# Nanobody substitutions against the thioesterase PaaI

The target is hydroxyphenylacetyl-CoA thioesterase PaaI from the Terrabacteria group.

Target sequence: MQHLGMRLVDATLGAATVEMTVTDDMLNFHGTANGGAVFALADVAFAVASNSHGVPAVGVQMTISYMAPAGAGDRLVATAMEERRTRRLAWYRIEVRRDETLLALAHGLVYRMEADLPKEVRPDAATKPREKGGSR

Starting nanobody, numbered sequentially rather than by an antibody scheme: EVQLLESGGGLVQPGGSLRLSCAASGRDFFIPRMAWFRQAPGKERELVSEIIFVGETKYADSVKGRFTISRDNSKNTLYLQMNSLKPEDTAVYYCNARTILFSSLDEYWGQGTLVTVSS

Computed backbone of the complex, before any changes:
């Protein structure tokens, strides 16, 4: 995942707002923001929102629809909002906007991993290695 | 990446108090969860207390009412106020953080600080 000059604007339980200004380095052949940069912004907001509860959450699926282009200098804002959360799964809607214009819409699903158990835990589940890695 | 540095351990008499601190250094994007673990000689490392970004906390039964966890999100610093200390609280205390650097989820451990409770 590339570092693209992103700034965390806000994080609350199940929600996150992340911003990014489109730079020349992010442009495709047509002079508009490449889809990978837009996806990365949505993915960061998704990762923050889905992990905001303190339970490790790993991305299982994310889909994105690109609806309008962005140009150099545009300030893009991704908002991730939890739509539903169960013990094992949670679903997120992520909107990427320039001002009022929706540029992309994404949906993400995470698998929520079991939290650390209290001391004196039974061994089988507790002996599995703790995962280290990115969200998705 | 993140480095965690614990401080505040030491020798204290039963019934005494100590305050542990853990400073997270480095540039994390978001730290959803921080925790204190402890490991007494001959025993497995156990969770003492945890706190998430919005301030919700959990405690091991053995420390409820005596220990208070807190965090300062602006400094990424974790605290543990330990009151009414007992010899059974003697252990190395470890700081733990679950972090996000952009979209990557990682976990870090401090090197530990020794707390000894004895007469």
């Amino acid at each position: 995942m590339q570092h693209l000059g992103m700034r965390l604007v806000d994080a609350t339980l199940g929600a996150a707002t992340v911003e990014m200004t489109v730079t020349d380095d992010m442009l495709n052949f047509h002079g508009t923001a490449n889809g990978g940069a837009v996806f990365a912004l949505a993915d960061v907001a998704f990762a923050v929102a889905s992990n905001s509860h303190g339970v490790p959450a790993v991305g299982v699926q994310m889909t994105i629809s690109y609806m309008a282009p962005a140009g150099a200098g545009d300030r893009l804002v991704a908002t991730a909002m939890e739509e539903r959360r169960t013990r094992r799964l949670a679903w997120y809607r992520i909107e990427v906007r320039r001002d009022e214009t929706l540029l992309a819409l994404a949906h993400g699903l995470v698998y929520r991993m079991e939290a650390d158990l209290p001391k004196e835990v039974r061994p089988d589940a507790a002996t599995k290695p703790r995962e280290k890695g990115g969200s998705r | 990446e993140v480095q965690l540095l614990e401080s505040g351990g030491g020798l204290v008499q039963p019934g005494g108090s100590l305050r542990l601190s853990c400073a997270a250094s480095g540039r994390d994007f978001f730290i959803p969860r921080m925790a204190w673990f402890r490991q007494a000689p001959g025993k497995e490392r156990e969770l003492v207390s945890e706190i998430i970004f919005v301030g919700e906390t959990k405690y091991a039964d053995s420390v409820k009412g005596r220990f208070t966890i807190s965090r300062d999100n602006s400094k990424n610093t974790l605290y543990l106020q330990m009151n009414s200390l007992k010899p059974e609280d003697t252990a190395v205390y470890y700081c733990n953080a679950r972090t996000i650097l952009f979209s990557s989820l990682d976990e870090y451990w401090g090197q530990g600080t020794l707390v000894t409770v004895s007469s």

Structures and binding changes alike are computed rather than measured, reflecting how a predictive model judges each variant's interface.

Round 1. What does I100V+F102G do in the nanobody's CDR3? Result: the predicted effect is neutral, and the starting design remains the parent. Valine still rests against target N51. Glycine gives up the ring's contact with target H3 and only grazes V44 and A47 in a shifted pose, suggesting that the ring is dispensable.

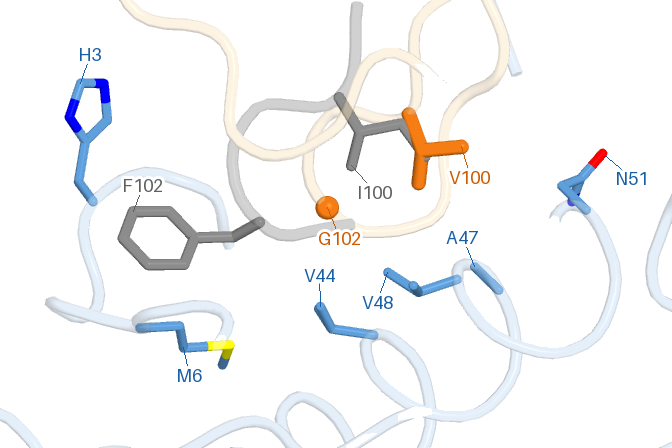
I100V+F102G near target H3, V44, A47 and N51, with old side chains gray, new ones orange and target residues blue. Throughout, dashed lines are the polar contacts of just the one model drawn; the text goes by what most predictions agree on, which may be fewer bonds.

Round 2. How does R98N+I100V+S104A fare in CDR3? Result: it underperforms in silico and is dropped. R98 hydrogen-bonds to the backbone of target G54 and lies against P56, whereas the shorter asparagine holds neither. V100 keeps its contact, and A104 loses only a faint one. As the pose moves, binder F53 gains target L8, but binder F29 loses target R7, L8 and V18, which may add to the cost.

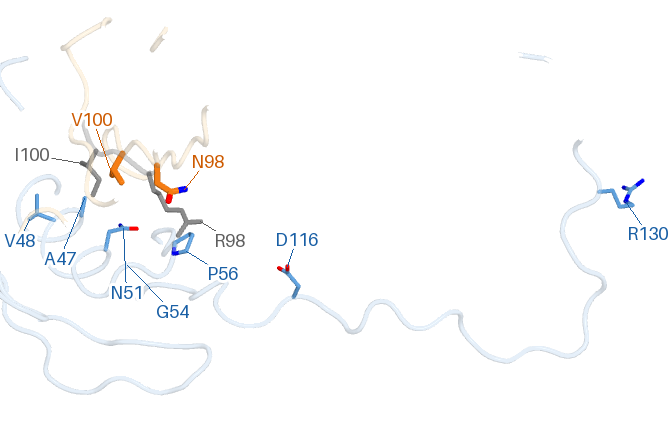
R98N+I100V with target N51, G54, P56 and R130.

Round 3. What happens with S103R+L105S, also in CDR3? Result: the predicted effect is strongly negative, so the parent stays. In the parent, S103 hydrogen-bonds to target D43, while L105 touches target P56 and makes a backbone hydrogen bond with G133. Arginine adds bulk and serine removes nonpolar surface, but the variant cannot be placed reliably enough to show which matters.

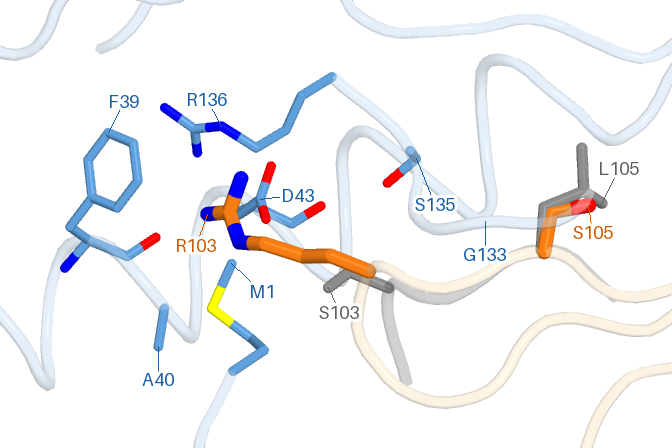
S103R+L105S laid onto the parent's pose, with target D43 and G133.

Round 4. How does F53Y+R98L+L105V, spanning CDR2 and CDR3, compare? Result: it is a better predicted binder and becomes the parent. Y53 settles against target A11, which phenylalanine only brushed. L98 lies against target G54 and P56 and removes a positive charge near target R130, plausibly easing repulsion. V105 trades target P56 and G133 for N51. In the adjusted pose, binder R33 takes over the hydrogen bond to the G54 backbone, and binder I100 reaches target A47. No single substitution can claim the gain.

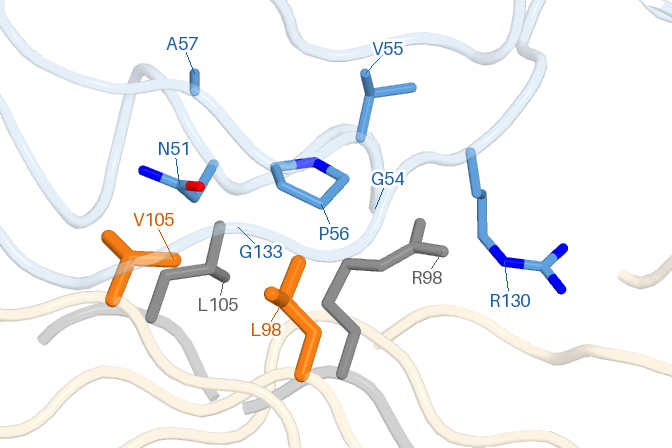
R98L+L105V with target N51, G54, P56, R130 and G133.

Round 5. What comes of R33Y+I52S, in CDR1 and CDR2? Result: the calculation heavily disfavors the pair, which is discarded. No dependable pose emerges. Tyrosine may be unable to reproduce arginine's hydrogen bond to target G54, and serine removes nonpolar bulk from a position that lightly touches target L13 and S52 through G54.

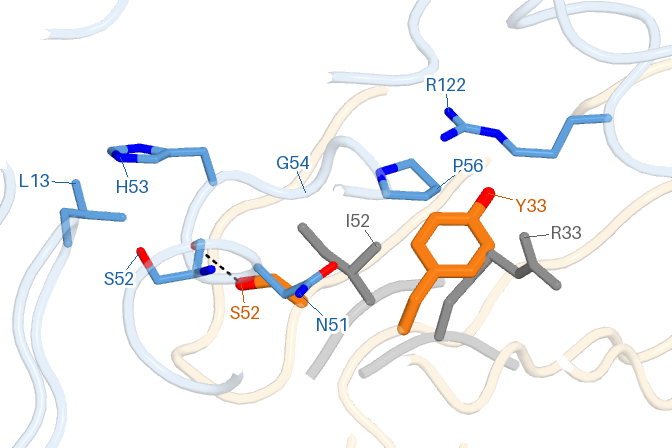
R33Y+I52S with target L13, S52, H53 and G54.

Round 6. What is the effect of V54D+S103D, in CDR2 and CDR3? Result: it is predicted to destabilize the complex severely, and the parent stands. The variant's placement is too uncertain to read. The parent's contacts suggest two problems: one carboxylate replaces a valine nestled against target T12 and L13, and the other lands beside the like charge of target D43.

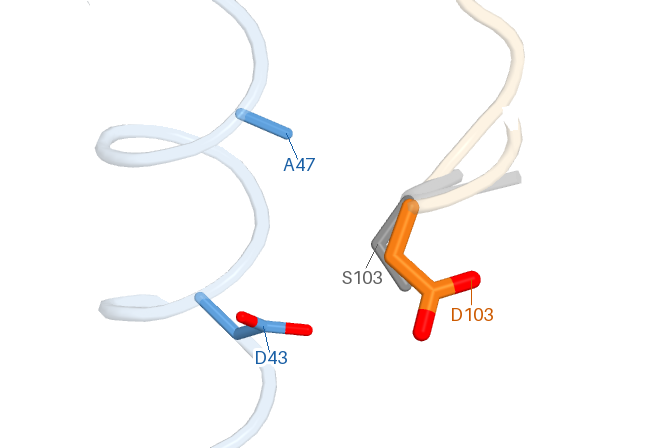
S103D with target D43 and A47.

Round 7. How does K58E+L98I, in the same two loops, perform? Result: it is a poorer predicted binder and is not kept. Neither residue at binder position 58 steadily touches the target. Isoleucine retains target P56 but loses G54, and binder V105 slips off target N51. Branching closer to the backbone may fit less well than leucine, although the charge reversal could also contribute.

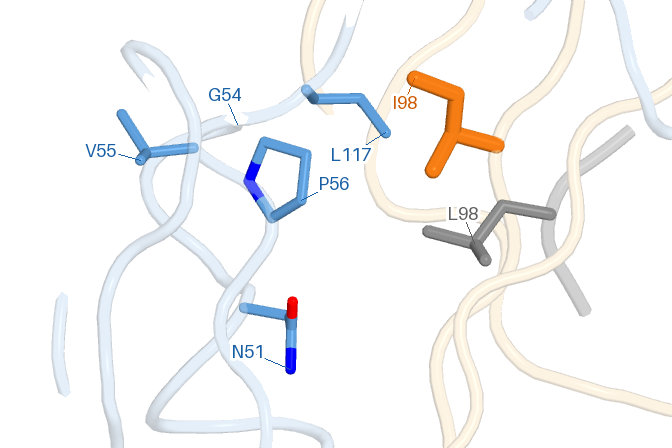
L98I with target N51, G54 and P56.

Round 8. What does D28Q+F102G, in CDR1 and CDR3, bring? Result: the predicted effect is positive, and this variant is the new parent. Q28 loses aspartate's faint contact with target M1. G102 again gives up target H3, only skimming M1, V44 and A47. These contacts do not explain the gain. Glycine may let the loop settle differently, but it brought no benefit alongside I100V in round 1.

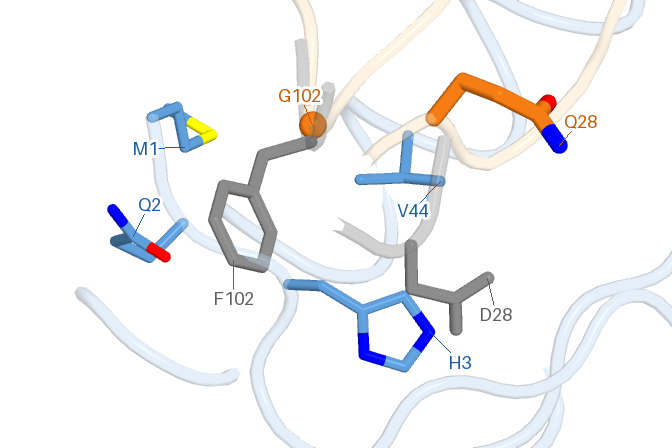
D28Q+F102G with target M1, H3 and V44.

Round 9. Where does T99V+L101I, within CDR3, lead? Result: it outperforms the parent in silico and replaces it. Neither new side chain steadily touches the target, and leucine's slight contacts with target M1 and H3 vanish. Binder S103, however, now also leans on target V44. The benefit may be indirect, arising from the shape of the loop.

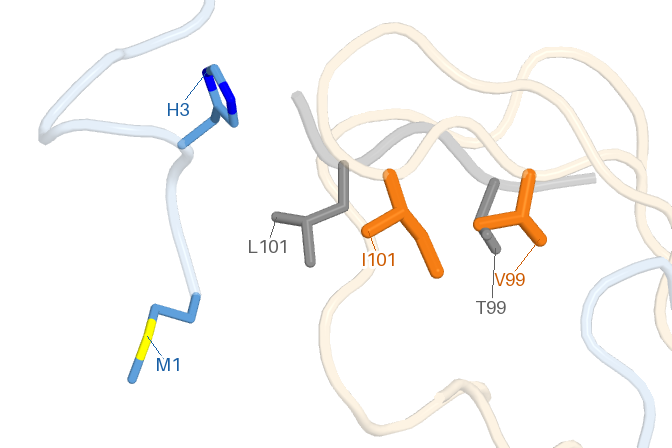
T99V+L101I with target M1 and H3.

Round 10. How does R33N+Y108L, in CDR1 and CDR3, turn out? Result: the calculation disfavors it, leaving the parent unchanged. Asparagine still touches target G54 but loses the hydrogen bond to its backbone, perhaps for lack of reach. L108 sheds tyrosine's marginal contact with target G133, and binder I52 comes away from target H53.

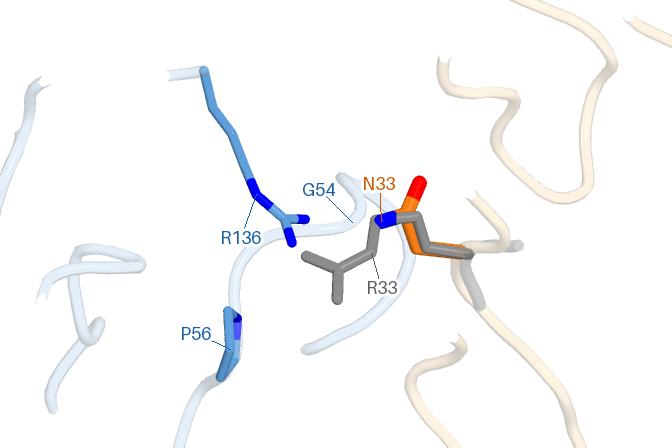
R33N with target G54 and P56.

Round 11. What about F29S+Y108F, again in CDR1 and CDR3? Result: the pair is predicted to destabilize the complex and is set aside. F29 sits in a largely hydrophobic patch of target M6, R7, L8, V18, V44 and V48, none of which the small, polar serine holds. F108 loses only the glancing contact with target G133, so the vacated patch is the likelier cause.

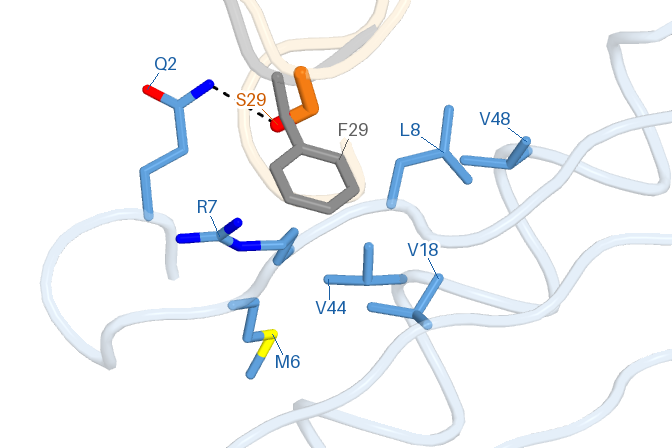
F29S with target M6, R7, L8, V18, V44 and V48.

Round 12. What follows from S103Y+Y108F in CDR3? Result: the variant underperforms in silico, and the parent carries on. Y103 lies against target A40 and V44 but forfeits the hydrogen bond to D43, while F108 again has no lasting contact. The shifted pose also breaks the bond from binder R33 to target G54. The ring's packing apparently cannot repay these losses.

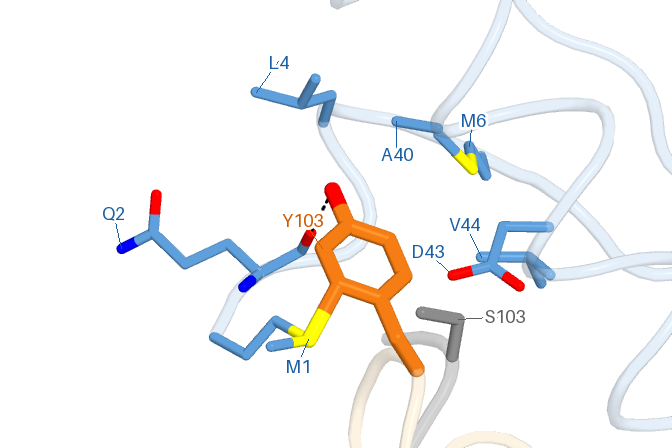
S103Y with target A40, D43 and V44.

Round 13. How does D106N+Y108A, toward the end of CDR3, behave? Result: predicted binding is essentially unchanged, so the parent is retained. Position 106 has no steady target contact before or after, and alanine loses only the brush with target G133. Binder I100 lets go of target V48 without evident cost. Both substituted positions seem peripheral.

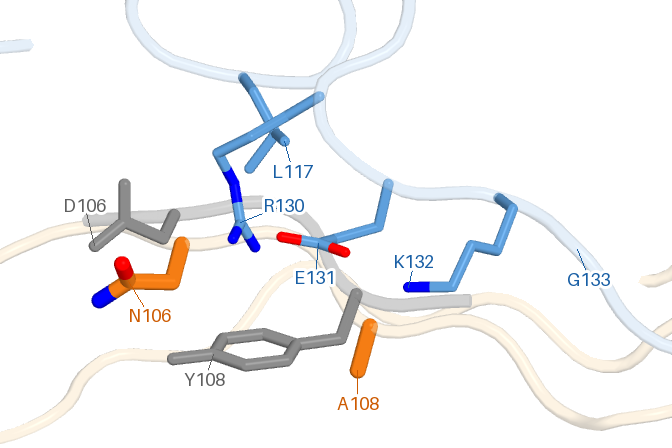
D106N+Y108A with target R130 through G133.

Round 14. What does F30M+G102K+S103D do across CDR1 and CDR3? Result: it is a far poorer predicted binder and is rejected. The nanobody adopts a different pose. M30 keeps target V48 and adds N51, but loses phenylalanine's hold on L8 and A11. K102 finds no steady partner. D103 leaves target D43 and V44, merely grazing V58 and G134 through R136, consistent with repulsion from D43.

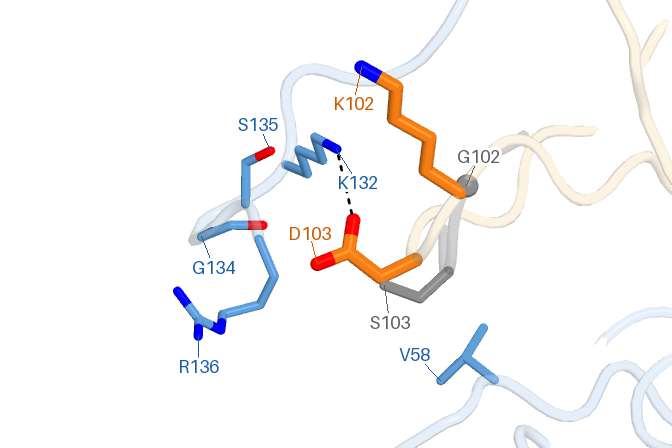
G102K+S103D with target V58 and G134 through R136, the old binder laid onto the new pose.

Round 15. How is S103K+V105T, in CDR3, received? Result: the predicted effect is strongly negative, and the parent remains. Lysine forms a salt bridge with target D43 but loses serine's packing against D43 and V44. The more polar T105 scarcely touches target N51, where valine made firm contact. Charge pairing is not enough here, possibly because a snug fit matters more.

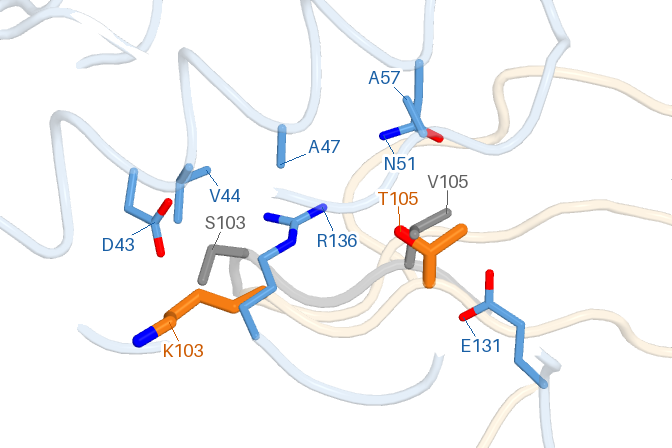
S103K+V105T with target D43, V44 and N51.

Round 16. What happens with I100F+S103D in CDR3? Result: it is predicted to destabilize the complex greatly and is not adopted. F100 keeps target A47 and V48 but loses N51, while D103 has no stable contact, again suggesting repulsion from target D43. Binder F30 gains target S52, but binder R33 loses its hydrogen bond to target G54.

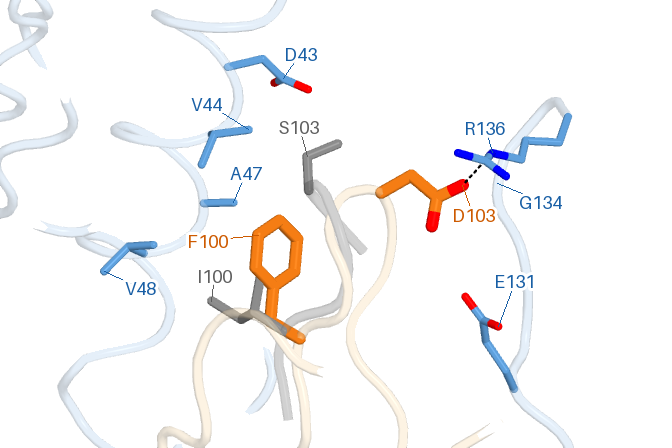
I100F+S103D with target D43, V44, A47 and V48.

The best design overall comes from round 9 and carries D28Q+F53Y+R98L+T99V+L101I+F102G+L105V. It is a far better predicted binder than the start, with a confidently modelled interface.

Final sequence: EVQLLESGGGLVQPGGSLRLSCAASGRQFFIPRMAWFRQAPGKERELVSEIIYVGETKYADSVKGRFTISRDNSKNTLYLQMNSLKPEDTAVYYCNALVIIGSSVDEYWGQGTLVTVSS

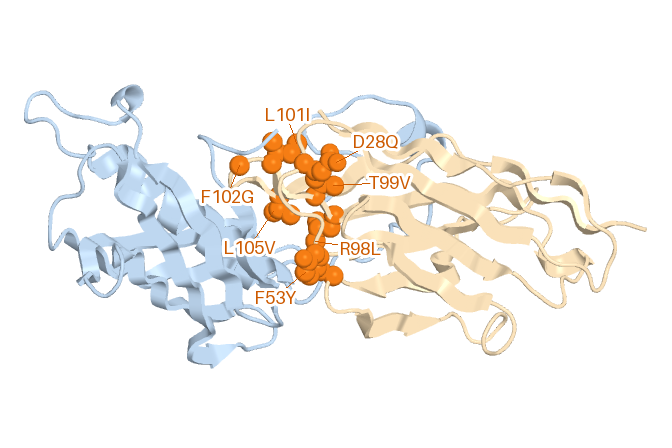
The final complex, with the target pale blue, the nanobody pale orange and side chains that differ from the start as orange spheres.

What does this target want from a binder? The predictions favor aromatic rings at binder F29 and F30, covering the hydrophobic surface around target L8, V44 and V48. In CDR2, they favor I52, Y53 and V54 against target H53, A11 and T12/L13, respectively. Nonpolar L98 suits target G54 and P56, while P32, I100 and V105 gather around target N51.

The favored polar contacts are the long R33 reaching the target G54 backbone and the small, neutral S103 bonding to target D43. Every variant replacing either is a poorer predicted binder, though each also carries other substitutions. The calculations argue against charge or bulk at binder position 103, and against polar replacements at 29, 52, 54 and 105. Positions 102, 106 and 108 appear to need no large side chain for contact.